Target, the biotin carboxyl carrier protein of acetyl-CoA carboxylase from *Saccharopolyspora*: MSTVKAQQSGVFYRCPAPEADPYVREGGHVDPGQTIAVIEAVKTYNPVKSESGGTVTRFLLDDGVQVAPGQEVAEVAD
Starting binder, a 73-residue minibinder: SMSKKEAREAFENSRPDIIDFLRKKAEELGLEVKEGDNELVEFYFKLSDDDREELRKKFPGFRYIISVYIENQ

The predicted pose of the binder on its target:
């Protein structure tokens, strides 16, 4: 079990846009380096990537929540 | 997910209340807010983290024009 952490502060979203599907759903597979969320910072969206491959077992935060660097946002089971 | 039409409509339904919210915050800062989509987004980025969070919780449709703004930069 590993966790994905925010690389910077901002607002956490699982979707690239409000009309889009999430990058991955709980129970979905990810490859190493795959984007699973974005962080909205001032005038930018910044990808959040899983370093590990495996199954995203859960997201720890809801969309629209402020995050800080190092904050855990998802769990990945390899 | 919702369509772009549905996302725009959600924003438009809350536009008057969003403008009122932002103008109240602007008064506290001694600033003016223009009502164009881009100008609303630019003012949103001038707000504190707490004020931005409050707007997002009250008016989730606002995210639509943020995403359009960022895409067009």
């Amino acid at each position: 079990m590993s966790t994905v952490k925010a690389q910077q502060s901002g607002v956490f979203y699982r979707c690239p846009a409000p009309e889009a599907d999430p990058y991955v759903r709980e129970g979905g597979h990810v490859d190493p380096g795959q984007t699973i969320a974005v962080i909205e910072a001032v005038k930018t969206y910044n990808p959040v990537k899983s370093e590990s491959g495996g199954t995203v077992t859960r997201f720890l935060l809801d969309d629209g929540v402020q995050v800080a660097p190092g904050q855990e946002v998802a769990e990945v089971a390899d | 997910s919702m369509s772009k039409k549905e996302a725009r409509e959600a924003f438009e339904n809350s536009r008057p209340d969003i403008i009122d919210f932002l103008r109240k915050k602007a008064e506290e800062l001694g600033l003016e807010v223009k009502e164009g989509d881009n100008e609303l987004v630019e003012f949103y980025f001038k707000l504190s983290d707490d004020d931005r969070e409050e707007l997002r919780k009250k008016f989730p449709g606002f995210r639509y024009i943020i995403s359009v703004y960022i895409e067009n930069q």

The site on the target combined two strand pairs, V11 with Y13 and G64 with Q66, a loop running from C15 to D21, and a strand-turn-strand segment from E40 to Y45. Its surface was mixed. Y13, Y45, V11 and the prolines P16 and P18 offered aromatic and apolar area, E19, D21 and E40 carried negative charge, and K43 carried positive charge. Both proteins have a Y45, so each mention says which one is meant.

Each candidate was built from the current lead, the best design up to that point. The structures and binding labels below were all computed from modelled interfaces; none was measured.

### Candidate 1: R63M

Binding of this binder to the target, given R63M, was predicted to drop, and the starting design stayed the current lead. The replacement exchanged a long, charged side chain in helix 4 for a long, uncharged one. Neither version was placed against the target with any confidence, so the contacts could not explain the result.

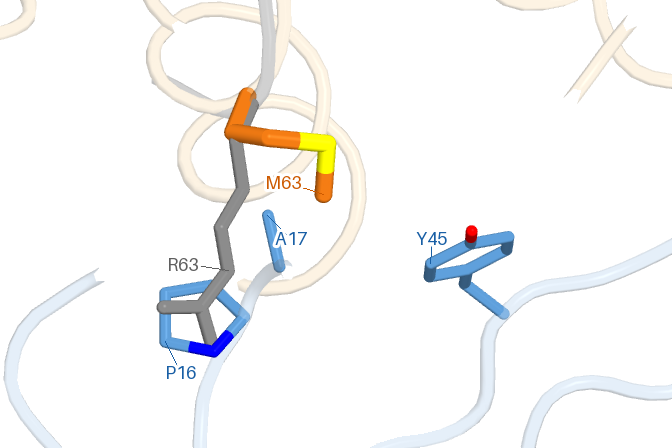
R63M in close-up, with the old binder laid onto the new pose, the old side chain gray, the new one orange, and target residues P16, A17 and Y45 blue. Here and below, any dashes link polar atoms that lie close in one sampled model; the text goes by what most predictions agree on, which may be fewer bonds.

### Candidate 2: F45Y

Next to the current lead, the F45Y variant was predicted to bind the target far better, and it became the new lead. Position 45 lies in helix 2. The starting design had no reliable placement, so the old contacts of F45 were unknown. In the new model, binder Y45 lay against target E40, V42 and K43, and its side chain hydrogen-bonded to E40 and to the backbone of K43. Tyrosine keeps the aromatic ring and adds a hydroxyl, which probably suited this partly polar patch better than a purely apolar ring.

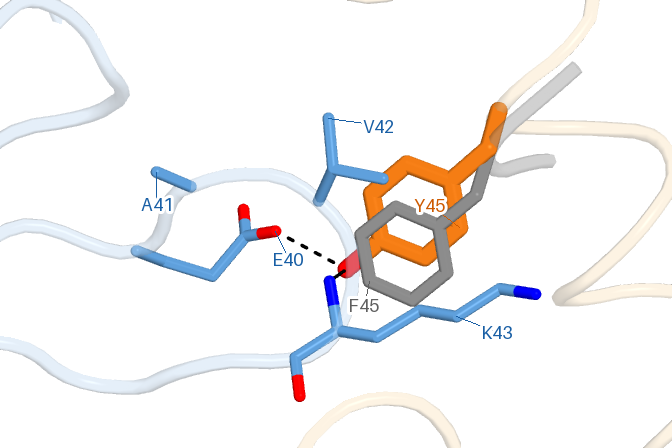
F45Y in close-up, with target residues E40, A41, V42 and K43.

### Candidate 3: I70L

Once I70L was made, the binder was predicted to grip the target more loosely than the current lead did, so the lead was kept. I70, in helix 4, rested against target K43, T44 and Y45, and L70 touched the same three residues. The differences lay elsewhere. S67 gained contact with A17, while three hydrogen bonds disappeared: M2 to E19, backbone to backbone; binder Y45 to the backbone of K43; and R56 to the backbone of G64. Those losses may have contributed to the decline.

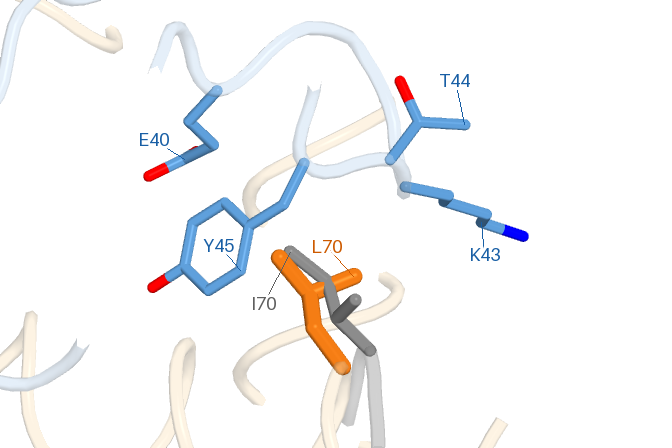
I70L in close-up, with target residues E40, K43, T44 and Y45.

### Candidate 4: S3W, R63V and I70H

Binding of this binder to the target, given S3W, R63V and I70H together, was predicted to drop sharply, and the lead did not change. In the lead, S3 only grazed E19, and I70 covered K43, T44 and Y45. R63 did much more: it lay against Y13, A17 and P18, and hydrogen-bonded to target Y45 and to the backbone of C15. The variant had no reliable placement. Valine cannot replace arginine's charge or side-chain hydrogen bonds, which may have hurt, but the three replacements were not separated.

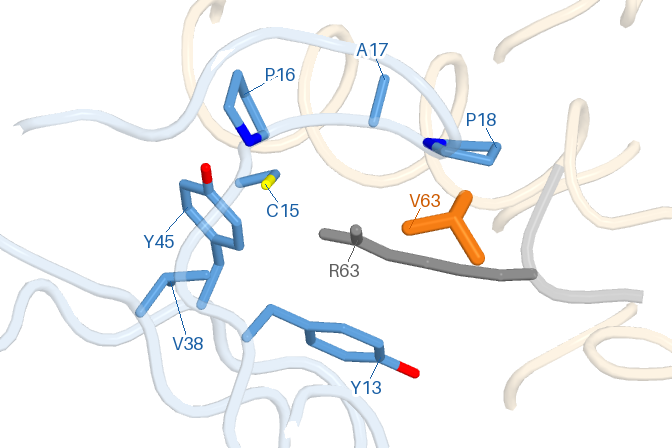
R63V in close-up, with target residues Y13, C15, P16, A17, P18, V38 and Y45.

### Candidate 5: S14G, Y45L and S67F

Next to the current lead, the variant with S14G, Y45L and S67F was predicted to bind the target far worse, and it was not carried forward. S14, in helix 1, had no steady contact with the target. Binder Y45 held E40 and the backbone of K43 through hydrogen bonds, and S67 both touched and hydrogen-bonded to target Y45. None of these contacts could be traced in the variant, whose pose was uncertain. Leucine and phenylalanine both lack a hydroxyl, so lost polar contacts are a plausible factor, though the share of each replacement is unknown.

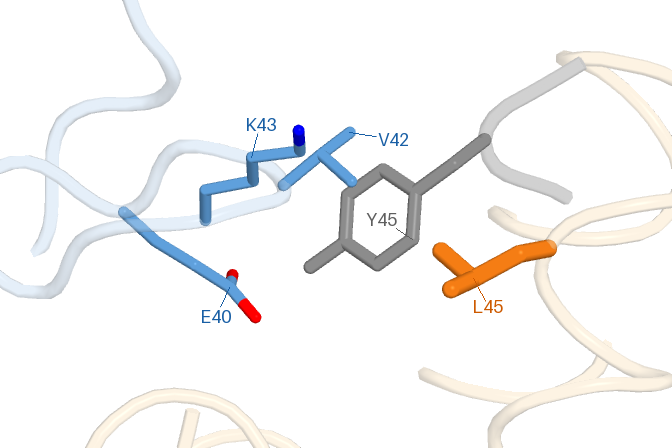
Y45L in close-up, with target residues E40, V42 and K43.

### Candidate 6: D49E, R63K and Y64H

Once D49E, R63K and Y64H were made, the binder was predicted to grip the target far more loosely than the current lead did, so the lead remained. D49, in helix 3, had no steady contact. R63 made the broad set of contacts already described, and its neighbor Y64 rested against P18. The variant's placement was not reliable. Lysine keeps the positive charge of R63, so charge loss there cannot be the reason, and the contacts do not show which replacement was responsible.

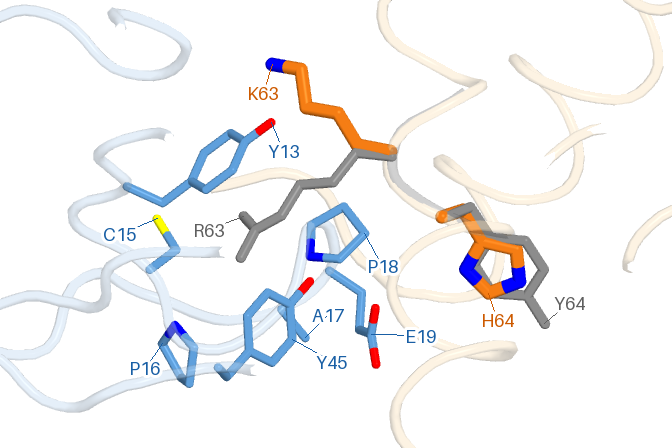
R63K and Y64H in close-up, with the variant laid onto the earlier design's pose and target residues Y13, C15, P16, A17, P18, E19 and Y45.

### Candidate 7: R63I

Binding of this binder to the target, given R63I alone, was predicted to drop sharply, and the lead stayed in place. R63 had been touching Y13, A17 and P18 while hydrogen-bonding to target Y45 and the backbone of C15. With isoleucine, the model no longer placed the binder reliably. Isoleucine is apolar and uncharged, so it could not supply those hydrogen bonds, which probably mattered here.

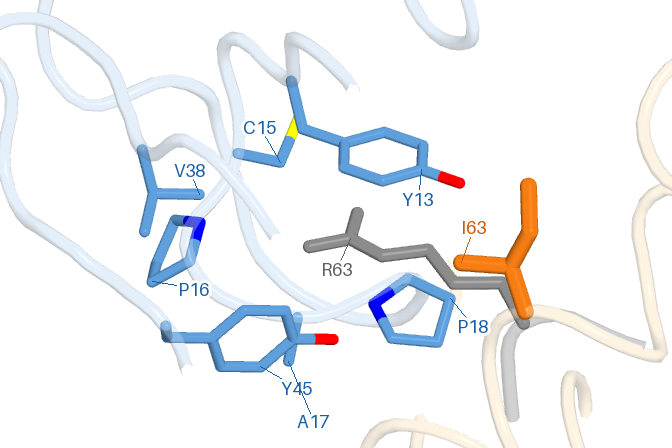
R63I in close-up, with the variant laid onto the earlier design's pose and target residues Y13, C15, P16, A17, P18, V38 and Y45.

### Candidate 8: S67A, I70L and E71L

Next to the current lead, the variant with S67A, I70L and E71L was predicted to bind the target better, and it became the new lead. All three positions are in helix 4. S67 had contacted target Y45, whereas A67 rested against A17. L70 kept the contacts of I70 with K43, T44 and Y45 and added E40. E71 had no steady contact, but L71 lay against target Y45. S1 shifted from D21 to E19.

Two hydrogen bonds lost with I70L alone were lost here too: M2 to E19, and binder Y45 to the backbone of K43. The added apolar contact may have outweighed them. Since I70L had been predicted worse by itself, the gain belongs to the combination.

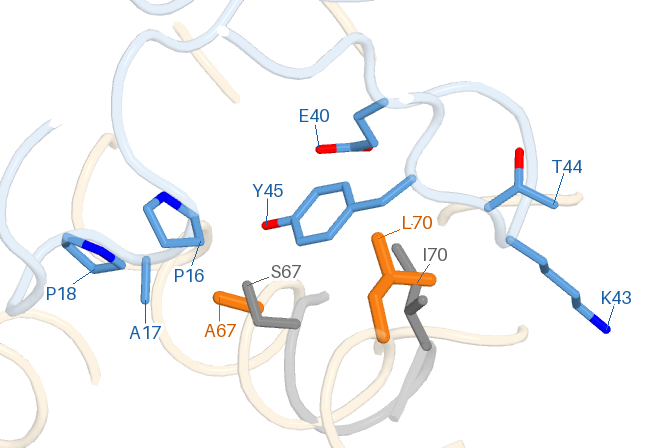
S67A and I70L in close-up, with target residues P16, A17, P18, E40, K43, T44 and Y45.

### Candidate 9: K4N

Once K4N was made, the binder was predicted to grip the target far more loosely than the current lead did, and the lead was retained. K4, in helix 1, rested against the acidic E19, while N4 only brushed it. Asparagine is shorter and uncharged, so it was probably a poorer partner for a negative residue.

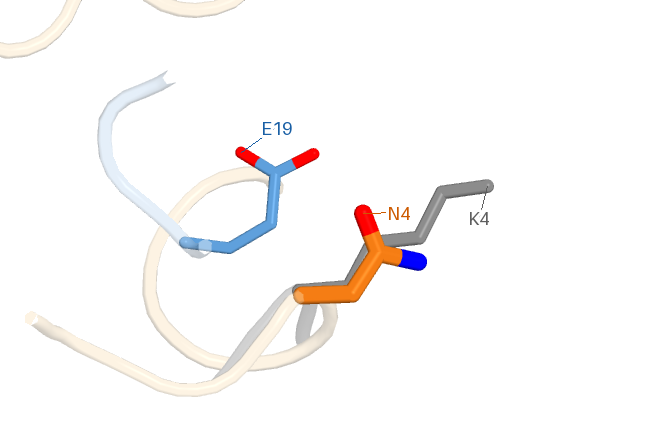
K4N in close-up, with target residue E19.

### Candidate 10: R56V

Binding of this binder to the target, given R56V, was predicted to drop sharply, so the replacement was not kept. R56, in helix 3, lay against V11, and the variant had no dependable pose. Valine is much smaller and may not have covered V11 as well. That single contact hardly accounts for so large a fall.

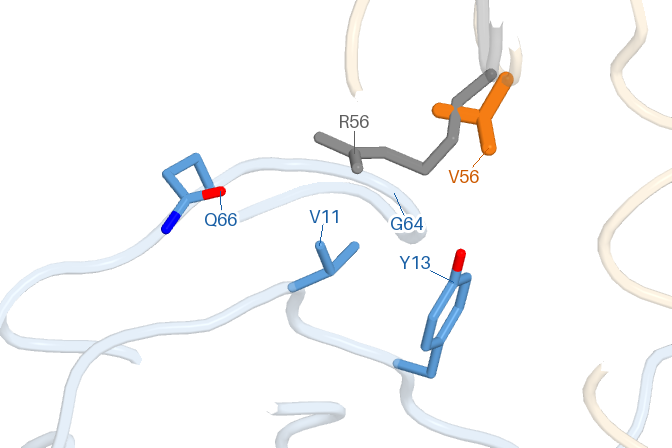
R56V in close-up, with the variant laid onto the earlier design's pose and target residues V11, Y13, G64 and Q66.

### Candidate 11: Y45F

Next to the current lead, the Y45F variant was predicted to bind the target far worse, and the lead held. F45 still covered E40, V42 and K43, but the hydrogen bond from binder Y45 to E40 was gone. Binder Y44 formed one to E40 instead, and L70 lost its contact with that residue. Because the ring's contacts survived, the missing hydroxyl is the likeliest reason.

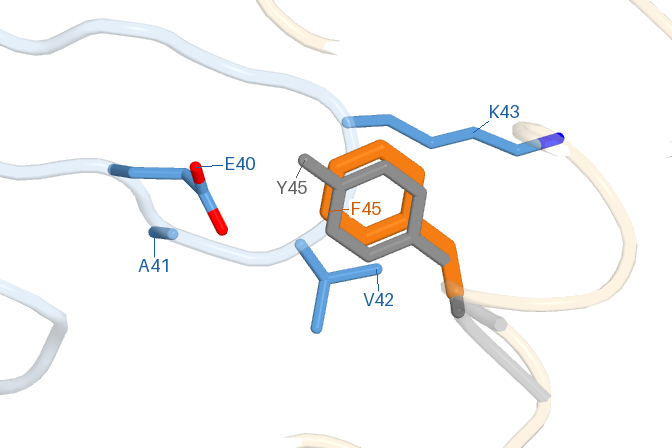
Y45F in close-up, with target residues E40, A41, V42 and K43.

### Candidate 12: K4R, R63K and I66R

Once K4R, R63K and I66R were made, the binder was predicted to grip the target about as tightly as the current lead did, and the lead was left unchanged. R4 only skimmed E19, which K4 had covered. K63 kept Y13, P18 and the hydrogen bond to target Y45, but lost A17 and the backbone of C15. I66 had scarcely met E40, whereas R66 formed a salt bridge with it and a hydrogen bond to Y13. M2 gained a backbone-to-backbone hydrogen bond with P18, and Y64 lost its contact there. The new polar contacts may have offset the losses.

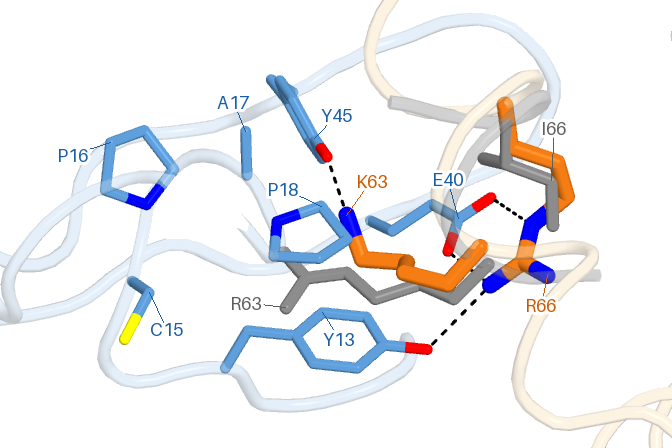
R63K and I66R in close-up, with target residues Y13, C15, P16, A17, P18, E40 and Y45.

### Candidate 13: Y69Q

Binding of this binder to the target, given Y69Q, was predicted to drop sharply, and the lead stood. Y69, in helix 4, made only marginal contact with K43, and the variant had no trustworthy placement. So slight a contact does not explain so large a loss.

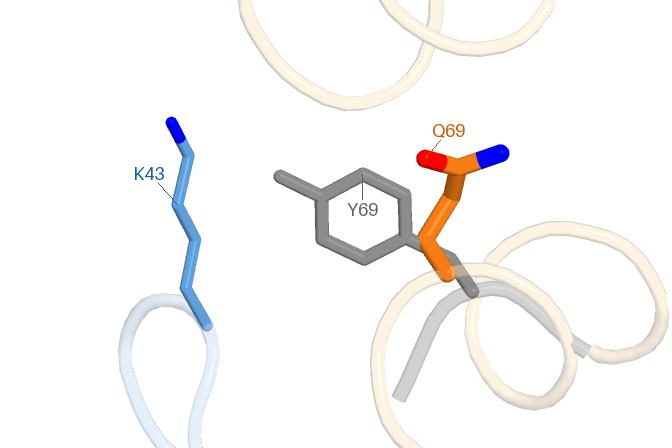
Y69Q in close-up, with target residue K43.

### Candidate 14: Y45F, G61A and A67Y

Next to the current lead, the variant with Y45F, G61A and A67Y was predicted to bind the target far worse, and it was set aside. Binder Y45 had its hydrogen bond to E40, A67 rested against A17, and G61 had no steady contact. The variant's pose was unreliable. Y45F had already been predicted far worse alone, so losing the hydroxyl may have contributed again; the effects of G61A and A67Y remain unknown.

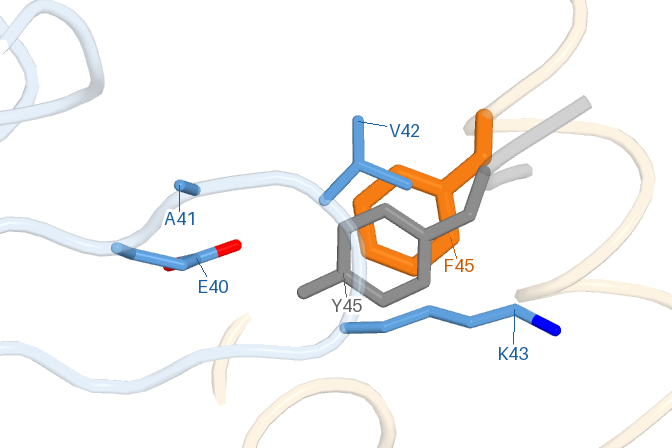
Y45F in close-up, with target residues E40, A41, V42 and K43.

### Candidate 15: R63M

Once R63M was made in this lead, the binder was predicted to grip the target far more loosely than the lead did, so R63 was kept. This time the old contacts were clear: Y13, A17 and P18, with hydrogen bonds to target Y45 and the backbone of C15. The variant was not placed reliably. Methionine has length but no charge and no comparable hydrogen-bonding group, which probably made it a poor substitute.

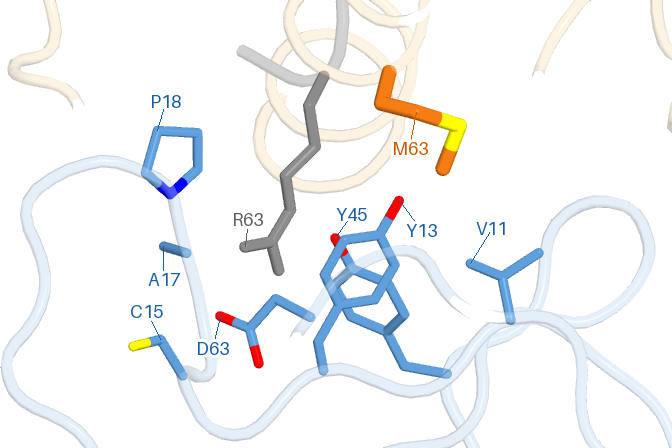
R63M in close-up, with target residues V11, Y13, C15, A17, P18, Y45 and D63.

### Candidate 16: V68A

Binding of this binder to the target, given V68A, was predicted to rise, and the variant became the new lead. Neither V68 nor A68, in helix 4, had a steady contact with the target, so direct contacts do not explain the gain.

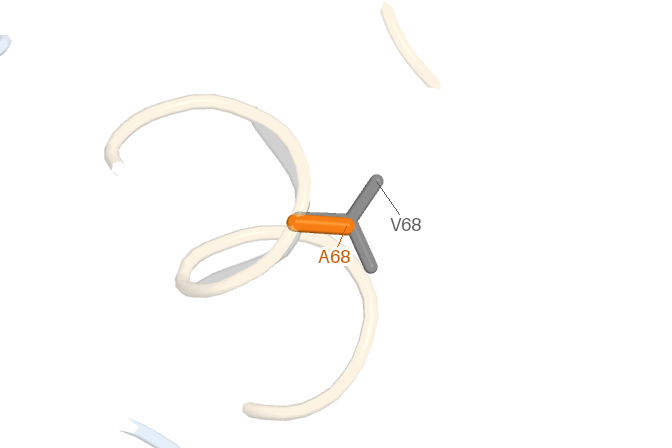
V68A in close-up, where no target residue is close enough to be drawn.

### The final design

The last lead was the best overall, and was predicted to bind far better than the starting design. It carried F45Y, S67A, V68A, I70L and E71L.

Final binder: SMSKKEAREAFENSRPDIIDFLRKKAEELGLEVKEGDNELVEFYYKLSDDDREELRKKFPGFRYIIAAYLLNQ

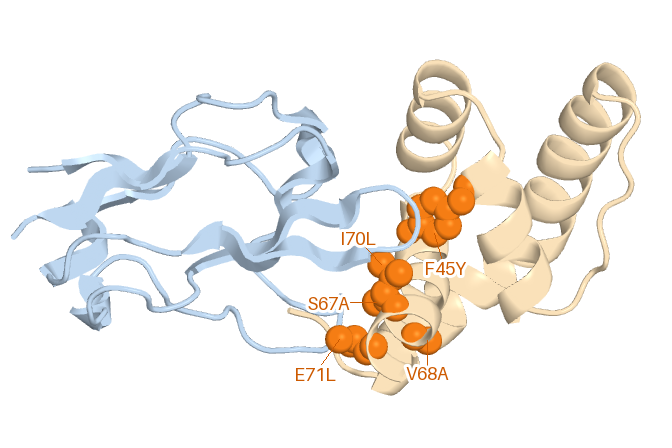
The whole final complex, with the target pale blue, the binder pale orange, and side chains that differ from the start shown as orange spheres.

### What this target wants from a binder

The predictions favored a tyrosine at binder position 45, set against target E40, V42 and K43. Phenylalanine there was predicted far worse even when its ring kept those contacts, so an aromatic side chain with a hydroxyl is the safer choice. Leucine also failed to help, though only in a combination.

They also favored arginine at 63, reaching Y13, A17, P18, target Y45 and the loop backbone around C15 and P16. Isoleucine and methionine were each predicted far worse alone. Lysine was tried only in combinations, one far worse and one level, so it remains an open question.

At position 4, a positive side chain near E19 looked preferable to asparagine; arginine appeared only in a level combination. Arginine at 56, beside V11, and tyrosine at 69 were also worth keeping, although their contacts explained little.

Along helix 4, small A67 near A17 and apolar L70 and L71 near target Y45 worked as a set. I70L alone was predicted worse, so these should not be treated as independent gains. A68 was favored without a visible contact. The main things to avoid were apolar replacements at R63 and loss of the hydroxyl at binder Y45.